# Editing a nanobody against YcgR

The target is the flagellar brake protein YcgR from Thauera aminoaromatica.

Target sequence: MAELSTPSPASPAPLDGGRGDELEKFTLRGARQILQLLQDLITHRGLITAHTGGGHSFMTAVLKVDEERGRVVLDPSPDPQANRRALAAPRLTCVTQLDGIRIQFPLVGLGEGQDKGRPALFAPLPAEMLRLQRREFYRLQVPLAHELSCLLKAEDLARKPVEVSARVIDIGAGGVAVVVPTGAAEFVIGGTLPACRLALPDGEPIELDLEVRNLNRQTQRNGTEQLRVGLRFAALPRAADTRIQRYIFKTERALNAKARGGL

Starting nanobody, numbered sequentially: QVQLVESGGGMVQPGGSLRLSCAASGFTFSSWAMSWVRRAPGKGPEWVSTISPLGGSTSYADSVKGRFTISRDNAKNTLYLQMNSLKPEDTALYYCARDLDYWESRFDIWGQGTQVTVSS

All structures and effects on binding described here are computed, not measured.

## The binder's CDR loops

Problem 1. The starting nanobody has no reliable pose, so its contacts are unknown. What does Leu54His/Ser105Arg, in CDR2 and CDR3, do?

Solution. The variant is predicted to bind just as poorly and still lacks a dependable pose. The starting design stays.

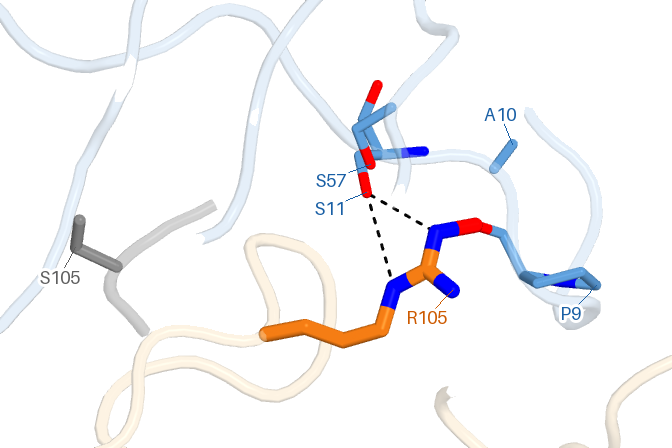
Ser105Arg near target Pro9, Ala10, Ser11 and Ser57, with the old binder overlaid on the new pose (old side chain gray, new orange, target blue). The close-ups each come from a single predicted structure, whose polar contacts are dashed; some don't hold up in repeat predictions, and the text doesn't count them.

Problem 2. Ser31Thr/Trp32Tyr/Arg106Ala alters two CDR1 residues and removes a CDR3 charge. How does it compare with the start?

Solution. It is expected to be a far stronger binder and becomes the best design so far. Thr31 rests against target Arg45 and Leu47, and Tyr32 against that same arginine, while Ala106 has no lasting contact. Threonine's methyl group and the smaller aromatic ring may suit this patch, but no edit can be credited alone.

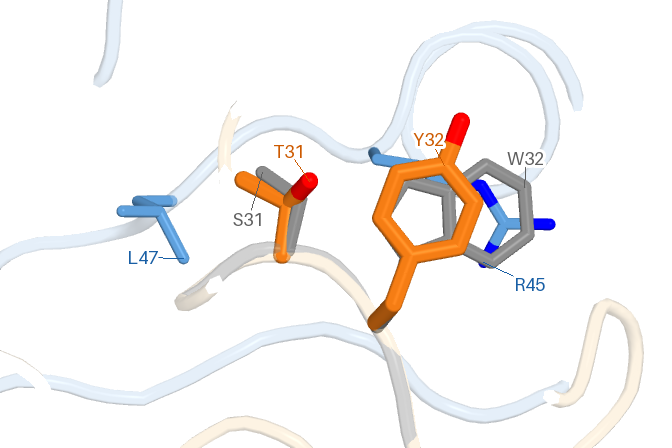
Ser31Thr/Trp32Tyr beside target Arg45 and Leu47, with the old binder overlaid.

Problem 3. Binder Tyr32 meets target Arg45. In CDR2, Gly56 grazes target Asp75 through Pro78, and Ser59 packs against and hydrogen-bonds to target Arg118. What follows from Tyr32Asp/Gly56Tyr/Ser59Gln?

Solution. The edits are predicted to diminish binding greatly and are dropped. No reliable pose remains. Losing the ring at 32 or adding bulk at 56 could be responsible, as could lengthening residue 59.

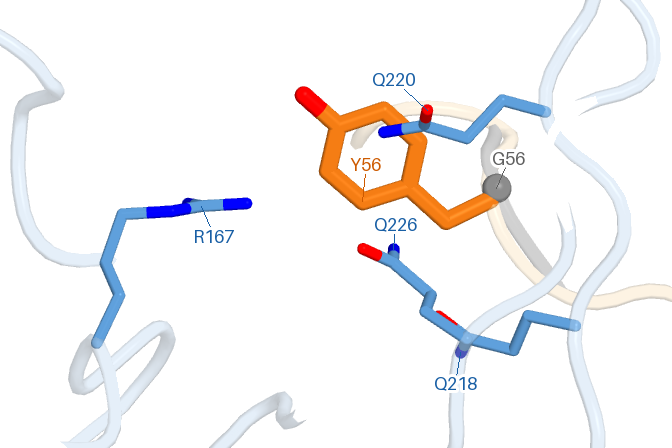
Gly56Tyr near target Arg167, Gln218, Gln220 and Gln226, with the old binder overlaid.

## Around target Arg118 and Arg45

Problem 4. Binder Ser59 hydrogen-bonds to target Arg118, while Asp101 in CDR3 has no stable partner. What does moving a negative charge with Ser59Asp/Asp101Ser do?

Solution. Predicted binding is about the same, and neither edit is kept. Asp59 forms a salt bridge with target Arg118, and contacts appear at the target's N-terminus, but binder Glu104 loses its bridge to target Lys116. The gains and losses may cancel.

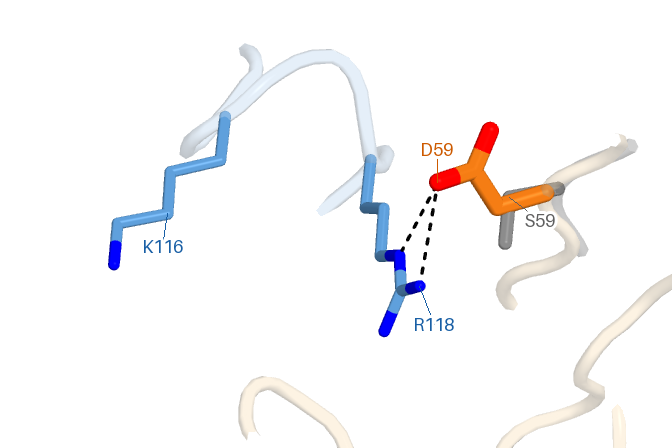
Ser59Asp with target Lys116 and Arg118.

Problem 5. In CDR3, the backbone of Leu100 hydrogen-bonds to target Arg45, and Asp101 remains unengaged. How does Leu100Arg/Asp101Ser fare?

Solution. It is inferior by the score and is set aside. Arg100 keeps the backbone bond but adds no contact, while binder Ser59 and Glu104 lose their bonds to target Arg118 and Lys116, respectively. Extra positive charge here may sit badly among the target's basic residues.

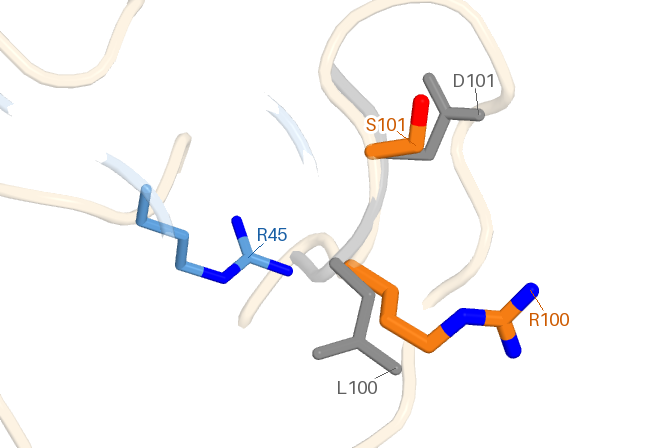
Leu100Arg/Asp101Ser with target Arg45.

Problem 6. Thr50 in CDR2 lies against target Arg118, which Ser105 in CDR3 only brushes. What is the effect of Thr50Tyr/Ser105Thr?

Solution. The pair is roughly level by the score and is not adopted. Target Arg118 meets Tyr50, hydrogen-bonds to Thr105 and pairs with binder Asp99, but loses binder Ser59. Binder Asp101 also gains a salt bridge to target Lys64. The exchange of partners seems to bring no net benefit.

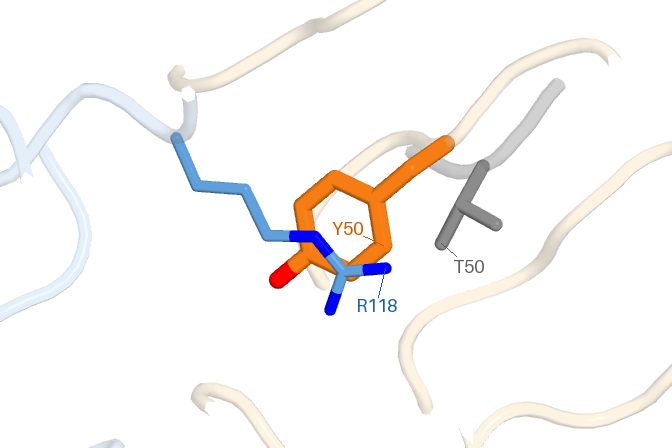
Thr50Tyr with target Arg118.

Problem 7. What happens when Thr50Tyr, at the same contact with target Arg118, is made alone?

Solution. It is predicted to boost binding slightly and is carried forward. Tyr50 still lies against the arginine, perhaps offering its flat charged group a broader surface. Binder Asp101 bridges to target Lys64, and binder Tyr102 gains packing against target Lys64 and Val73. Ser105Thr apparently offsets this small gain in round 6.

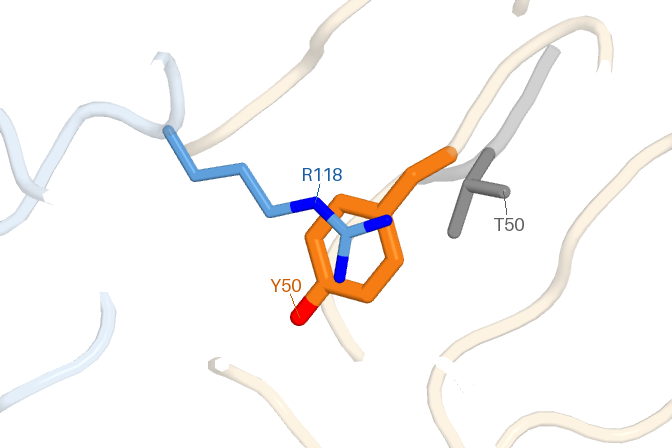
Thr50Tyr beside target Arg118.

## The target strands bearing Lys64 and Arg118

Problem 8. Tyr102 in CDR3 touches target Leu63, Lys64, Val73, Asp115, Arg118 and Ala120. Both it and binder Ser59 hydrogen-bond to that arginine, while binder Ala106 has no stable partner. How does Ser59Asp/Tyr102Leu/Ala106Lys compare?

Solution. This variant is predicted to bind worse and is discarded. Asp59 bridges to target Arg118 and Lys106 stays free, but Leu102 retains only its packing against target Leu63 and its backbone bond to Arg118. Leucine lacks tyrosine's ring and hydroxyl, making it a plausible but unproven cause.

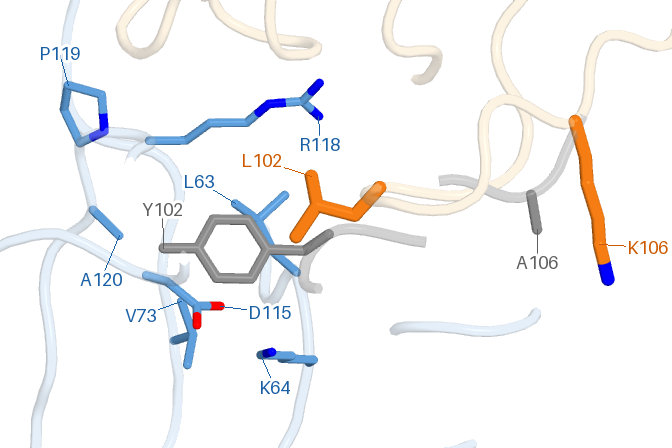
Tyr102Leu/Ala106Lys with target residues including Leu63, Lys64, Val73, Asp115 and Arg118.

Problem 9. Binder Tyr50 rests on target Arg118, and binder Asp101 pairs with target Lys64. What does Tyr50Thr/Asp101Val do?

Solution. A weaker binder is expected, so the best design so far stands. Thr50 still touches the arginine, but Val101 cannot form a salt bridge, and binder Tyr102 slips off target Lys64 and Val73. Undoing the contacts gained in round 7 probably explains the decline.

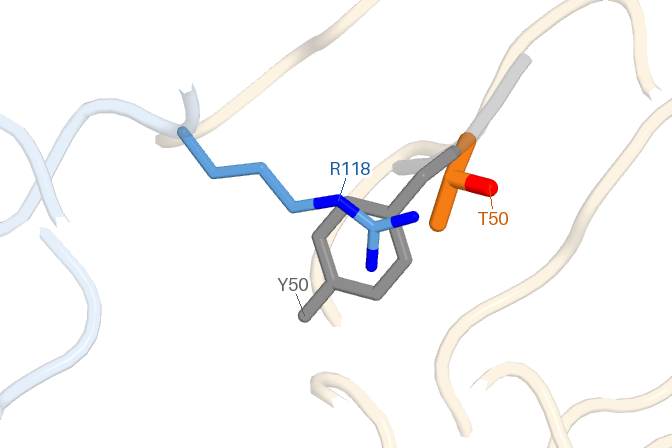
Tyr50Thr with target Arg118.

## CDR3 and the region around target Lys116

Problem 10. Binder Ala106 makes no persistent contact with the target. What does Ala106Lys do by itself?

Solution. The design is superior by the score, and the edit is kept. Lys106 finds no steady partner either, and some contacts disappear, including binder Glu104's bridge to target Lys116. The contacts do not explain the gain. The result does suggest that the decline in round 8 comes from the other edits.

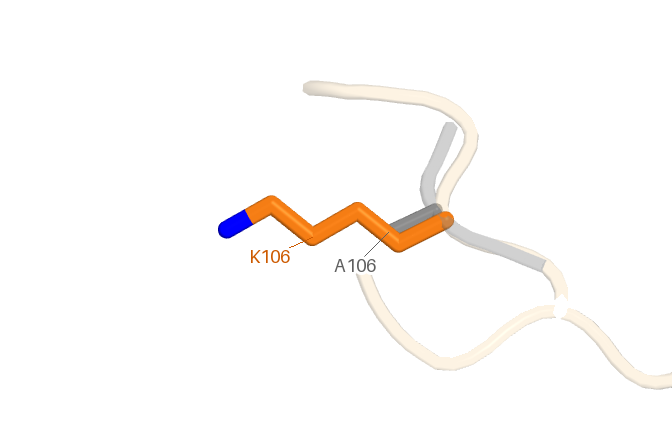
Ala106Lys, with no target residue near enough to draw.

Problem 11. Binder Thr31 touches target Arg45 and Leu47. Trp103 in CDR3 covers target Lys64, Asp66, Asp115 and Lys116, hydrogen-bonding to Asp115. What comes of Thr31Gln/Trp103Ser?

Solution. Predicted binding hardly changes, and the edits are left behind. Ser103 has only a backbone bond to target Lys116. Gln31 keeps threonine's packing, reaches target Pro7 and hydrogen-bonds to the backbone of target Arg45, possibly compensating for the lost ring.

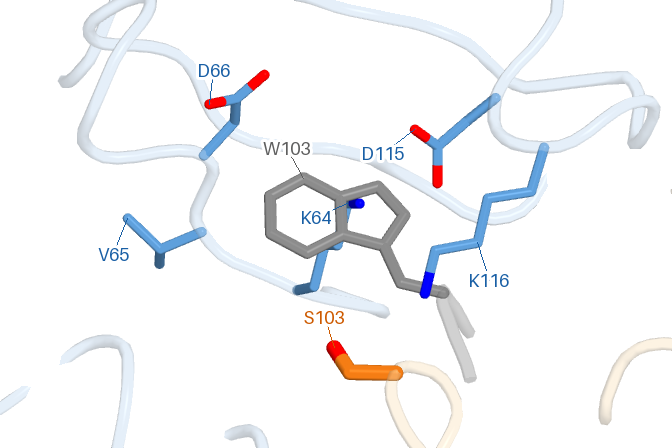
Trp103Ser with target Lys64, Val65, Asp66, Asp115 and Lys116.

Problem 12. Neither Glu104 nor Lys106 in CDR3 now holds a stable target contact. How does Glu104Asp/Lys106Arg fare?

Solution. It is predicted to bind far worse and is rejected. The new residues also lack partners, while binder Asp101 loses target Lys64 and binder Tyr102 loses its packing against target Val73 and Asp115. Since both charges are preserved, side-chain shape may be influencing how the loop sits.

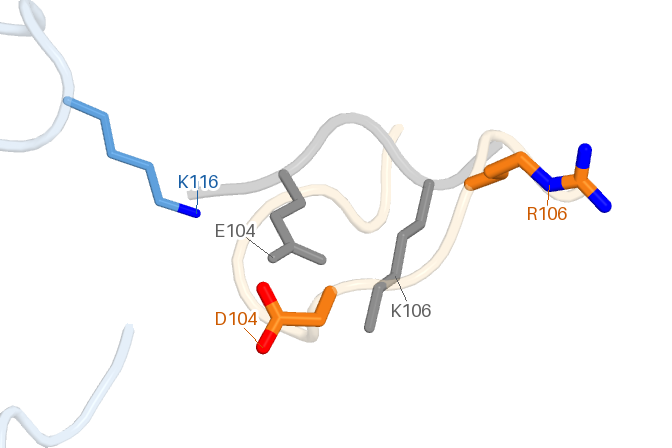
Glu104Asp/Lys106Arg near target Lys116, with the old binder overlaid.

Problem 13. Binder Trp103 spans target Lys64, Asp66, Asp115 and Lys116. What happens when Trp103Met replaces its rings with a flexible chain?

Solution. The two designs are about equal by the score, and tryptophan stays. Met103 lies against target Asp115, Lys116 and Arg118. Binder Asp101 loses its salt bridge, while binder Tyr102 gains a hydrogen bond to target Asp115. As in round 11, the loop seems able to compensate.

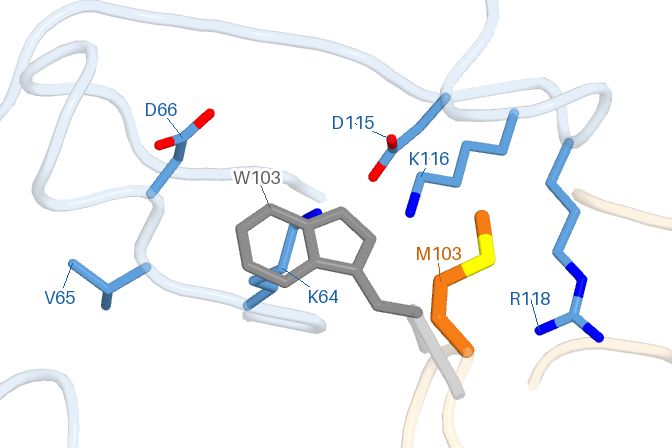
Trp103Met with target Lys64, Val65, Asp66, Asp115, Lys116 and Arg118.

Problem 14. Binder Tyr50 contacts target Arg118, while binder Glu104 and Lys106 have no steady partners. What does Tyr50Thr/Glu104Asp/Lys106Thr do?

Solution. The result is expected to be a much weaker binder and is not kept. Thr50 still meets the arginine and Asp104 bridges to target Lys116, but binder Asp101 and Tyr102 lose the same contacts as in round 12. Both rounds shorten Glu104 and replace Lys106, so either change may unsettle CDR3, and losing Tyr50 may add to the cost.

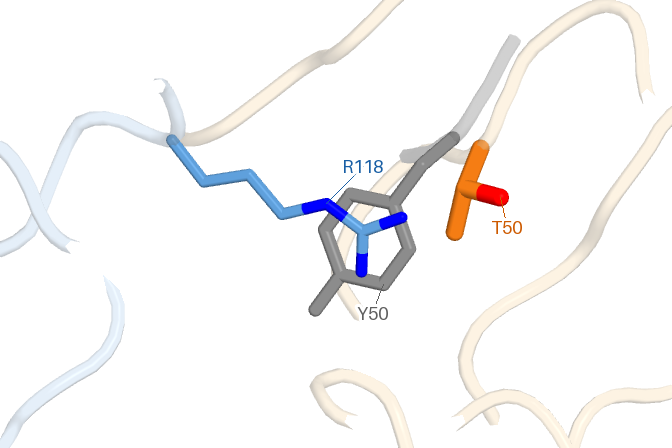
Tyr50Thr beside target Arg118.

## The whole interface

The best design overall comes from round 10 and carries Ser31Thr/Trp32Tyr/Thr50Tyr/Arg106Lys relative to the start. It is predicted to bind far better than the starting nanobody, with moderate confidence in the modelled interface.

Final sequence: QVQLVESGGGMVQPGGSLRLSCAASGFTFSTYAMSWVRRAPGKGPEWVSYISPLGGSTSYADSVKGRFTISRDNAKNTLYLQMNSLKPEDTALYYCARDLDYWESKFDIWGQGTQVTVSS

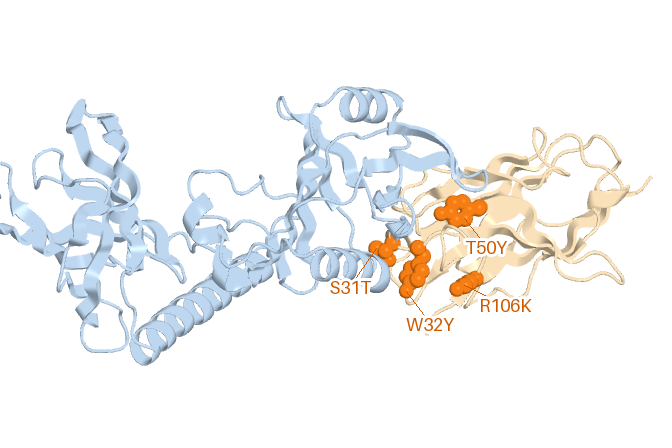
The final complex, with the target pale blue, the binder pale orange and side chains that differ from the start as orange spheres.

The predictions favor aromatic side chains against this target's arginines. Binder Tyr32 and Thr31 cover the target's Arg45 and Leu47 patch, while binder Tyr50 and a small polar Ser59 engage target Arg118. Also in CDR2, nonpolar Pro53 and Leu54 meet target Leu63, Leu47 and Met59, though their contributions are not isolated.

In CDR3, the predictions favor an acidic residue at 101 for target Lys64, tyrosine at 102 across the target's strands, and lysine at 106 despite its lack of contacts. Position 103 accepts methionine as well as tryptophan. Judging from combined edits only, the binder changes to avoid are aspartate at 32, bulk at 56, arginine at 100, aliphatic replacements at 101 or 102, and shortening Glu104 while replacing Lys106.